Target, the Nif3-like dinuclear metal center hexameric protein from bacteria: MSNVQQLLEQYVKAVRFPDVSGFEILELLDIRSSLALRESELDEAQQAQLEEADSLFLHHIPLLYERISTLGPLSELRRRAAVPCSHWWWYLEKLVLREPIKG

Starting antibody Fv, numbered sequentially along each chain: VH: QVQLVQSGAEVKKPGSSVKVSCKASGYTKRFIYIHWVRQAPGQGLEWMGVILPLFGLTDYNQRFKGRVTITADESTSTAYMELSSLRSEDTAVYYCARSDSVSFNFPYWGQGTLVTVSS VL: DIVMTQTPLSLSVTPGQPASISCRSSRSLEDYSMLYSVHWYLQKPGQSPQLLIYKVSNRYIGVPDRFSGSGSGTDFTLKISRVEAEDVGVYYCSQATHTQVTFGQGTKLEIK

Predicted structure:
């Protein structure tokens, strides 16, 4: 099983069971960022799995935001993780409020 | 070759505090968790808490009721555990351990630091 | 807090014979994430603990294949197919749910 397939399976499982601690959600965000860096390695079936998992992620945004907010402000977490603004999954507070993501 | 090297044994009086260090070296990952686990003589393992140094985020075993503080210094790759208001029951070997995922399995352990609290 | 209860607490085994250690959680671990963050450690005399099995059934690198783990829900088992002299020590299970780690009380394994 390839490394990118392992990451995809982790992401798919995590979005199916989102009622977890803030630390687990933080790791979920990191896994999704790792997949984004390796998107060219995904075949058509894997890309479809990723899109379905992203849809589940979007359905769970209020819960994910509530849980990760226990760790502190998301803007500070993003800054410490040095994530690019194209990684929209790190912007839960914007997505909950339907605000534009700014660089 | 991940290694965790802890500070040396200490003898403390009741009511004082102890601060044990854990210097991590070897292969690093983006998310590295440093845990503290203690073992009283002849007893089992007791988890005390965790730090994720990248973010300075901690979580603790509530049994210690705020007597434990875990910190890290990224510039020296060193984590610290401070236990305050020491009692004789705190006599134990204190281990640091590293996990690389939120499943909190511990493949890497320090050598242990004996802390003796005597009246 | 989730309590992990190990049985037996002490085990005396003739070399070459199998051994089995049970760990039971006070609540079903399926309810938290379906990840089953249950792990097994061996602490040999005078040493720090060492990881044997992680996430129920995965052998850590370098661990002999005579060690295996299984379980679900509340019931988890570590098996040693043929006990060797080097297997002496105390075995601990652990669980990690919502960042809270708890260990079983330990099972001391001795050679007859």
């Amino acid at each position: 099983m390839s490394n990118v397939q392992q990451l995809l399976e982790q992401y798919v499982k995590a979005v199916r069971f989102p009622d977890v601690s803030g630390f687990e959600i933080l790791e979920l965000l990191d896994i999704r960022s790792s997949l984004a860096l390796r998107e060219s390695e995904l075949d058509e079936a894997q890309q479809a799995q990723l899109e379905e998992a992203d849809s589940l992620f979007l359905h769970h945004i209020p819960l994910l935001y509530e849980r990760i907010s226990t760790l502190g402000p998301l803007s500070e977490l993003r800054r410490r993780a040095a994530v690019p603004c194209s990684h929209w999954w790190w912007y839960l507070e914007k997505l909950v409020l339907r605000e534009p993501i700014k660089g | 070759q991940v290694q965790l090297v802890q500070s040396g044994a200490e003898v403390k009086k009741p009511g004082s505090s102890v601060k044990v260090s854990c210097k991590a070296s070897g292969y690093t990952k983006r998310f590295i968790y440093i845990h503290w686990v203690r073992q009283a003589p002849g007893q089992g393992l007791e988890w005390m808490g965790v730090i994720l140094p990248l973010f300075g985020l901690t979580d603790y075993n509530q049994r210690f009721k705020g007597r434990v503080t875990i910190t890290a210094d990224e510039s020296t790759s060193t984590a610290y555990m401070e236990l305050s208001s020491l009692r004789s029951e705190d006599t134990a070997v204190y281990y640091c351990a590293r996990s690389d995922s939120v499943s909190f399995n511990f493949p890497y352990w320090g050598q242990g630091t004996l802390v003796t609290v005597s009246s | 807090d989730i309590v992990m209860t190990q049985t037996p607490l002490s085990l005396s085994v003739t070399p070459g014979q199998p051994a089995s250690i049970s760990c039971r959680s006070s609540r079903s671990l399926e309810d938290y994430s379906m990840l089953y963050s249950v792990h097994w450690y061996l602490q040999k005399p005078g040493q720090s603990p060492q990881l044997l099995i992680y996430k129920v059934s995965n052998r850590y690198i370098g661990v002999p294949d005579r060690f295996s783990g299984s379980g679900s829900g509340t019931d988890f088992t570590l098996k040693i197919s043929r006990v060797e002299a080097e297997d002496v020590g105390v075995y601990y299970c652990s669980q990690a749910t919502h960042t809270q780690v708890t260990f079983g009380q330990g099972t001391k394994l001795e050679i007859k």

All structures and binding outcomes here are computed predictions, and none was tested experimentally.

## Variant 1: light-chain S33→R

S33→R in CDR-L1 reduced predicted binding. Serine had only grazed target F17, while arginine formed a salt bridge with target E24. However, the backbone hydrogen bond from heavy-chain V102 to target E27 disappeared, as did light-chain H98's packing on target V20, perhaps outweighing the new charge pair. The starting design remained the incumbent.

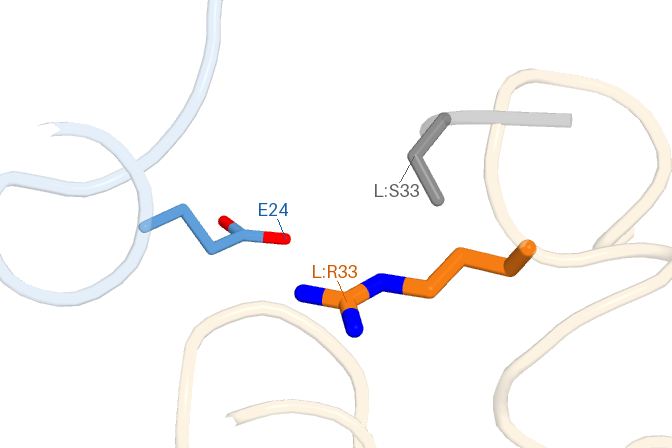
Light-chain S33→R near target E24, with the old side chain gray, the new one orange and target residues blue. Only one of the repeated predictions is pictured each time, with dashes for its possible hydrogen bonds; the text goes by what most predictions agree on, which may be fewer bonds.

## Variant 2: heavy-chain F55→Y + L57→V

With F55→Y + L57→V in CDR-H2, predicted binding improved greatly. F55 had packed against target L26, L77, R80 and A81. Tyrosine traded L77 for W90 and hydrogen-bonded to target D30, while the smaller V57 kept leucine's contacts with target F23 and L71. Heavy-chain V50 also reached F23, suggesting that the loop settled better, though neither mutation could be credited alone. Both were carried forward.

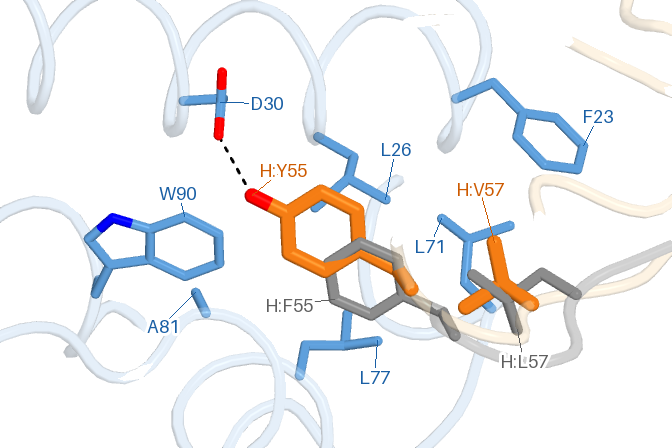
Heavy-chain F55→Y + L57→V with target F23, L26, D30, L71, L77, A81 and W90.

## Variant 3: heavy-chain Y55→M

Y55→M scored below the incumbent. Methionine still lay against target L26, A81 and W90 and added L77, but could not replace the side-chain hydrogen bond to D30. A flexible chain may also fill this largely hydrophobic patch less well than a flat ring. Tyrosine stayed.

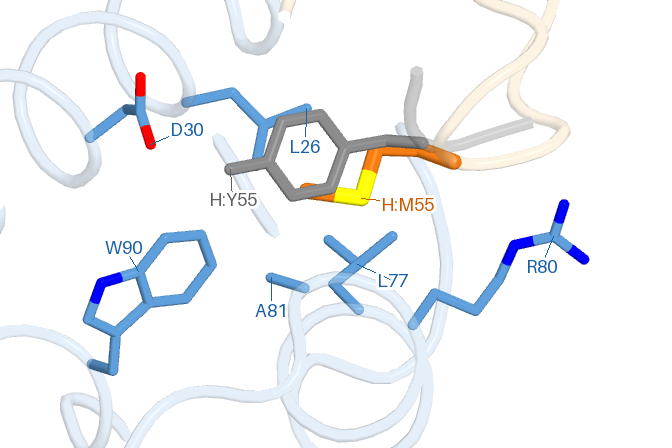
Heavy-chain Y55→M among target L26, D30, L77, R80, A81 and W90.

## Variant 4: heavy-chain G56→D

Predicted binding was essentially unchanged by G56→D in CDR-H2. Aspartate rested against target R80, which glycine had hardly reached, but formed no salt bridge despite the opposite charges. The mutation was dropped.

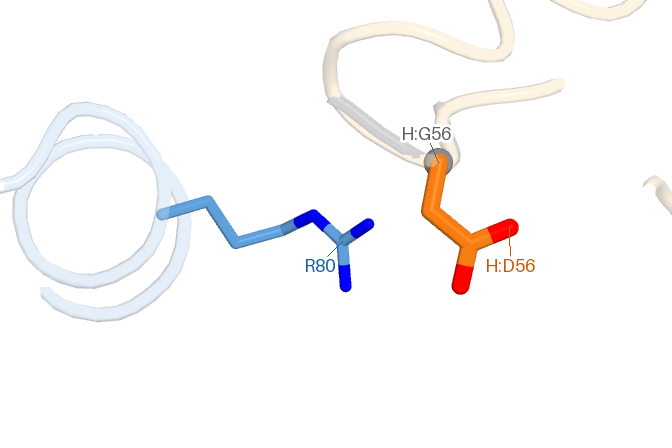
Heavy-chain G56→D beside target R80.

## Variant 5: light-chain Y32→K

Y32→K in CDR-L1 scored level with the incumbent and was not kept. Tyrosine had packed on target D19, whereas lysine merely brushed target F17. The ring's contact apparently contributed little.

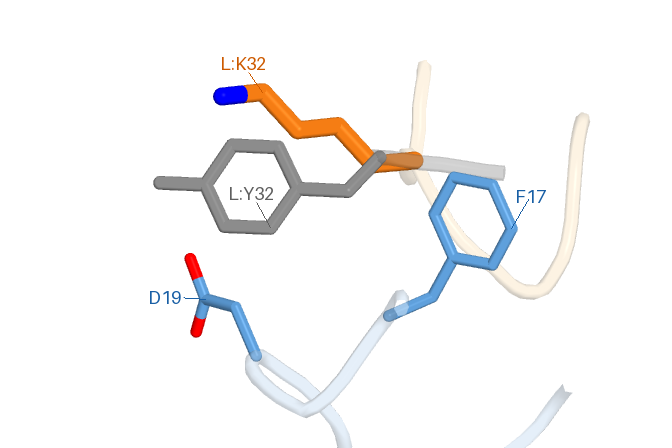
Light-chain Y32→K near target F17 and D19.

## Variant 6: heavy-chain R30→L + V57→L

R30→L + V57→L was expected to be a much weaker binder and was discarded. R30, in CDR-H1, had formed a salt bridge with target D30, and V57 had packed on target F23 and L71. The new complex could not be modelled reliably, so its contacts were unknown. Leucine cannot supply that salt bridge, but either mutation could have contributed.

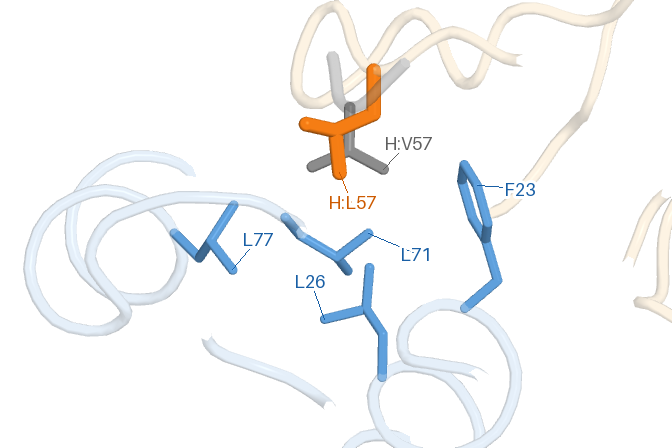
Heavy-chain V57→L with target F23, L26, L71 and L77.

## Variant 7: heavy-chain F104→L

F104→L in CDR-H3 lowered predicted binding. Phenylalanine had packed against the ring of target F23, while leucine made no lasting contact. The backbone hydrogen bond from heavy-chain P53 to target R80 also went. Losing the aromatic contact plausibly mattered in this incumbent, which kept F104.

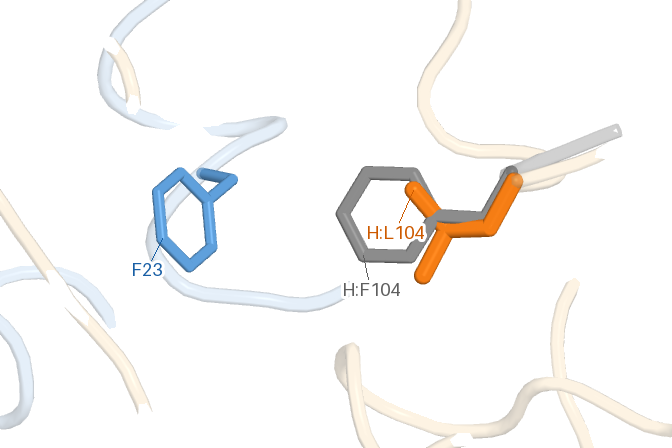
Heavy-chain F104→L next to target F23.

## Variant 8: heavy-chain R30→S

On its own, R30→S scored below the incumbent. Short, neutral serine lost the salt bridge to target D30 and found no steady replacement. Heavy-chain Y55's hydrogen bond to D30 vanished too, so arginine's reach and charge may have helped organize this area. R30 was retained.

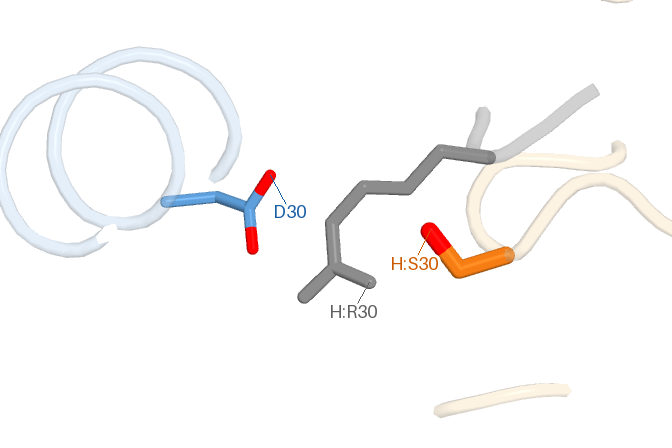
Heavy-chain R30→S near target D30.

## Variant 9: heavy-chain L54→F

L54→F in CDR-H2 was expected to be a stronger binder and became the incumbent. Leucine had scarcely touched target R80. Phenylalanine packed against it and hydrogen-bonded to it through the backbone. Aromatic rings pair well with arginine, which probably helped. Heavy-chain Y55 gained target L77 but lost its bond to D30, and heavy-chain F104 eased away from target F23.

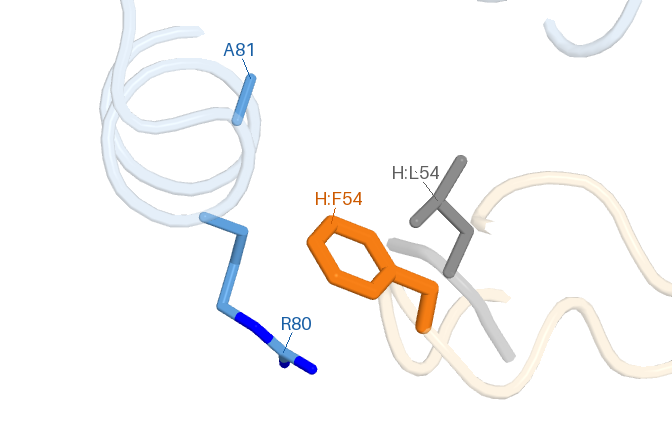
Heavy-chain L54→F with target R80 and A81.

## Variant 10: heavy-chain V57→Y

Predicted binding fell sharply with V57→Y. Tyrosine touched target F23 and L71 just as valine had, but heavy-chain V50 and D59 both lost F23. The bulky ring probably crowded its neighbors off that residue. Valine stayed.

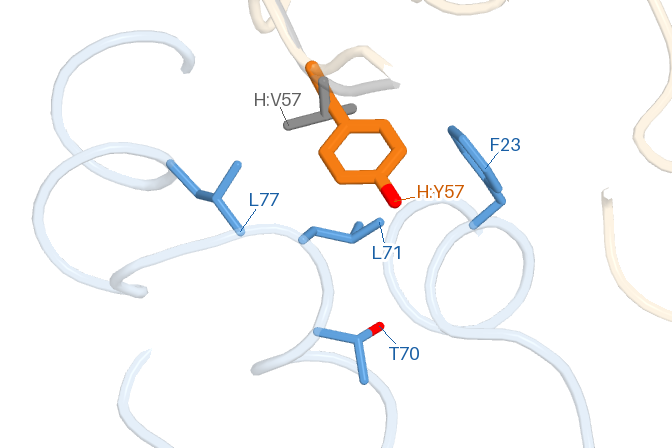
Heavy-chain V57→Y among target F23, T70, L71 and L77.

## Variant 11: heavy-chain Y55→W + D59→I

Y55→W + D59→I in CDR-H2 left predicted binding about where it was. Tryptophan covered the same patch as tyrosine and also touched target D30, while isoleucine packed on target F23 as aspartate had. The added bulk and hydrophobicity brought no net benefit, and neither mutation was kept.

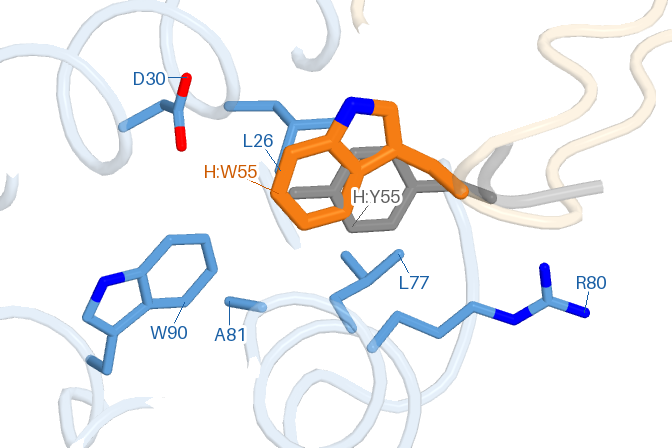
Heavy-chain Y55→W with target L26, D30, L77, R80, A81 and W90.

## Variant 12: light-chain H98→N

H98→N in CDR-L3 made no appreciable difference to predicted binding. Neither histidine nor asparagine held a consistent target contact in this background, so histidine remained.

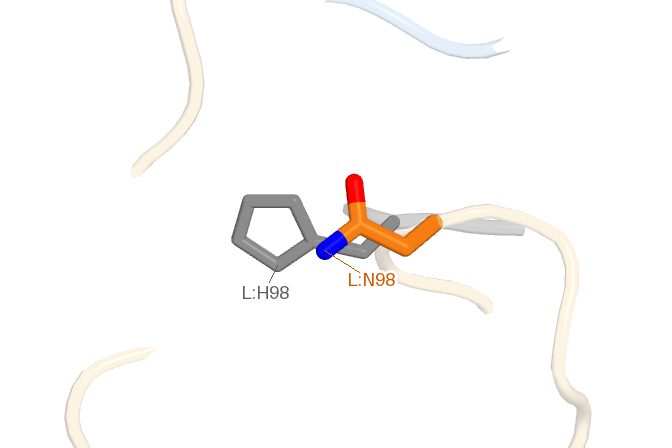
Light-chain H98→N, with no target residue close enough to draw.

## Variant 13: heavy-chain F104→P

F104→P scored about the same as the incumbent and was not adopted. Proline made no stable contact, but F104 now only skimmed target F23, so there was probably less to lose than in variant 7. New packing by light-chain L35 on target V20 and E24 may also have compensated.

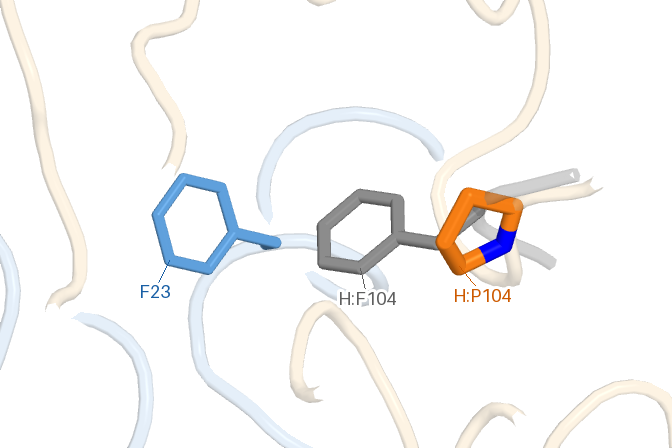
Heavy-chain F104→P near target F23.

## Variant 14: heavy-chain Y33→I + F54→Y

Y33→I + F54→Y scored far below the incumbent. Y33, in CDR-H1, had packed on target F23 and hydrogen-bonded to target E27, and isoleucine did neither. Y54 preserved phenylalanine's interactions with target R80 and added a hydrogen bond to its backbone. That made losing Y33 the likelier cause, although the mutations were not separated. Both were dropped.

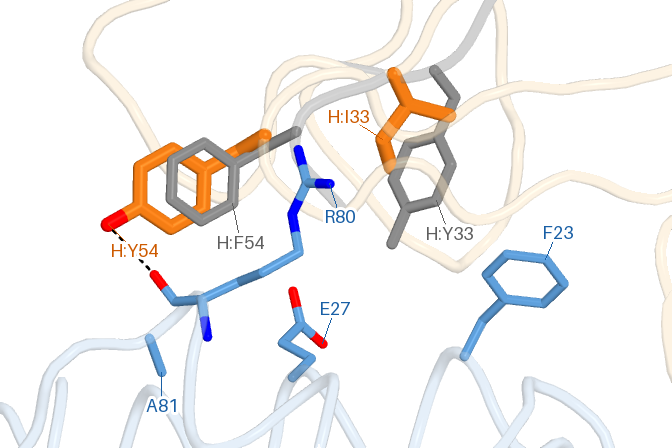
Heavy-chain Y33→I + F54→Y with target F23, E27, R80 and A81.

## Variant 15: light-chain T99→A

T99→A in CDR-L3 improved predicted binding and was carried forward. Alanine packed on target F23 as threonine had, but light-chain H98 now hydrogen-bonded to both the side chain and backbone of target D19, and heavy-chain F104 regained F23. The smaller side chain may have let these loops sit closer.

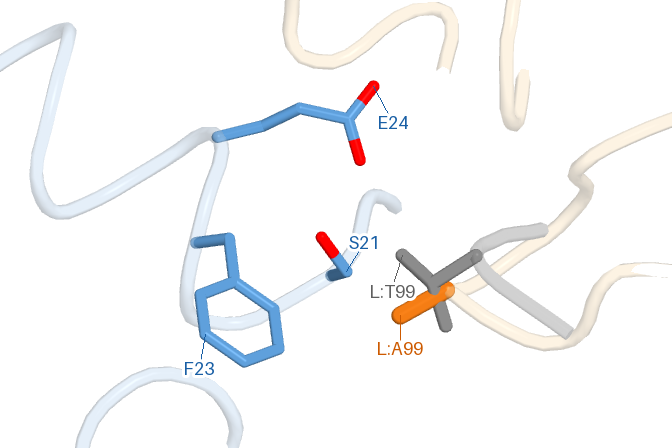
Light-chain T99→A with target S21, F23 and E24.

## Variant 16: heavy-chain F54→L + light-chain L35→G

Combining heavy-chain F54→L + light-chain L35→G reduced predicted binding. Leucine gave up the packing and backbone hydrogen bond with target R80, while glycine in CDR-L1 lost L35's contact with target K13. Light-chain H98 also let go of target D19, and light-chain D31 approached the like-charged target E24. Any of these could have contributed, and the incumbent stood.

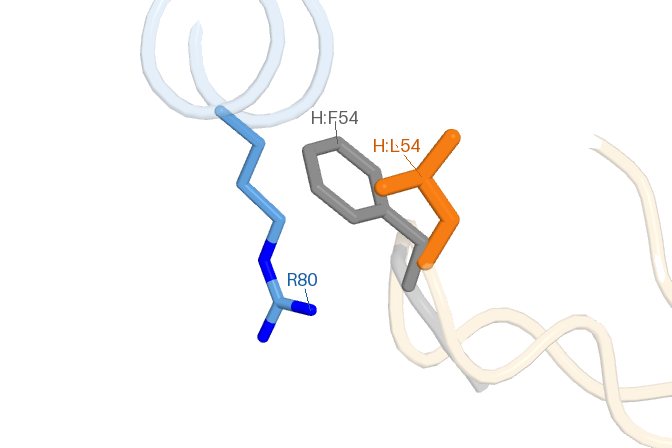
Heavy-chain F54→L beside target R80.

## Variant 17: heavy-chain F54→L

F54→L alone was also expected to be a weaker binder than the incumbent. Leucine again made only glancing contact with target R80, and heavy-chain framework residue E74 lost its salt bridge to that arginine. This supported the inference that a ring at 54 helps hold R80. Phenylalanine stayed.

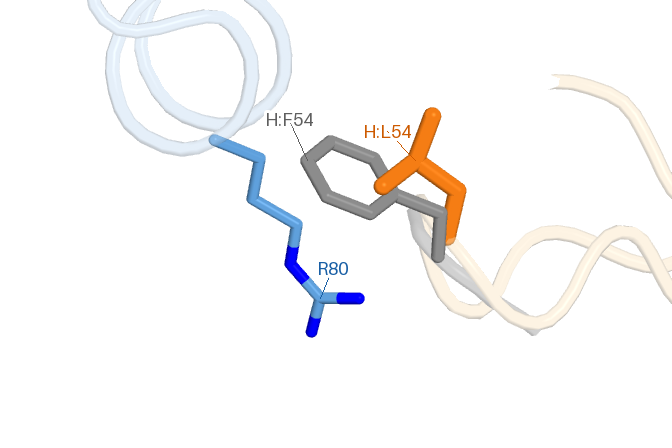
Heavy-chain F54→L on its own, with target R80.

## Variant 18: heavy-chain Y55→F

With Y55→F, predicted binding held steady. Phenylalanine kept the packing on target L26, L77, R80 and A81 and added W90. The hydroxyl thus seemed dispensable here, and the ring more important, although this did not settle which mutation drove variant 2. The incumbent kept tyrosine.

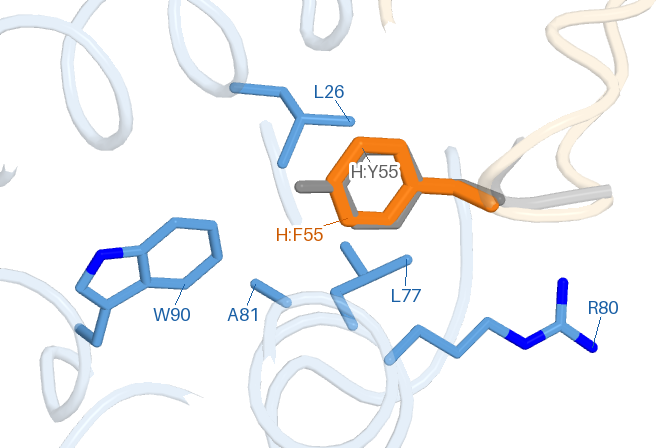
Heavy-chain Y55→F among target L26, L77, R80, A81 and W90.

## The final design and the target's preferences

Variant 15 was the best overall, carrying heavy-chain L54→F + F55→Y + L57→V and light-chain T99→A. It scored far above the starting design, with a confidently modelled interface.

Final sequences: VH: QVQLVQSGAEVKKPGSSVKVSCKASGYTKRFIYIHWVRQAPGQGLEWMGVILPFYGVTDYNQRFKGRVTITADESTSTAYMELSSLRSEDTAVYYCARSDSVSFNFPYWGQGTLVTVSS VL: DIVMTQTPLSLSVTPGQPASISCRSSRSLEDYSMLYSVHWYLQKPGQSPQLLIYKVSNRYIGVPDRFSGSGSGTDFTLKISRVEAEDVGVYYCSQATHAQVTFGQGTKLEIK

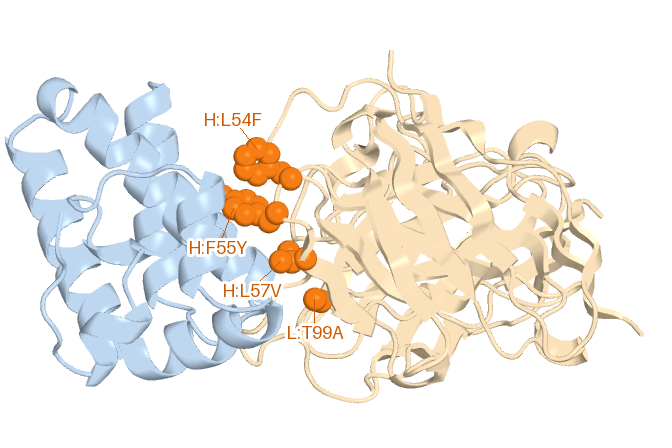
The final complex, with the target pale blue, the binder pale orange and side chains that differ from the start as orange spheres.

The predictions favored close packing around target F23, supplied by heavy-chain Y33, V50, L52, V57, D59, V102 and F104 and by light-chain A99. Small side chains suited heavy-chain 57 and light-chain 99, the latter apparently letting light-chain H98 bond to target D19. Heavy-chain Y33 looked worth preserving for both its ring and its hydrogen bond to target E27.

Around target L26, L77, R80 and A81, the predictions favored aromatics: phenylalanine at heavy-chain 54 against R80, and tyrosine or phenylalanine at 55. They also favored the long, positive heavy-chain R30, which paired with target D30 in earlier models and bonded to the A81 backbone in the final one.

They argued against a bulky ring at heavy-chain 57, leucine at 54, methionine at 55, serine at 30, and leucine at 104 while F104 was engaging target F23. Adding charge through light-chain R33 or heavy-chain D56 brought no predicted gain.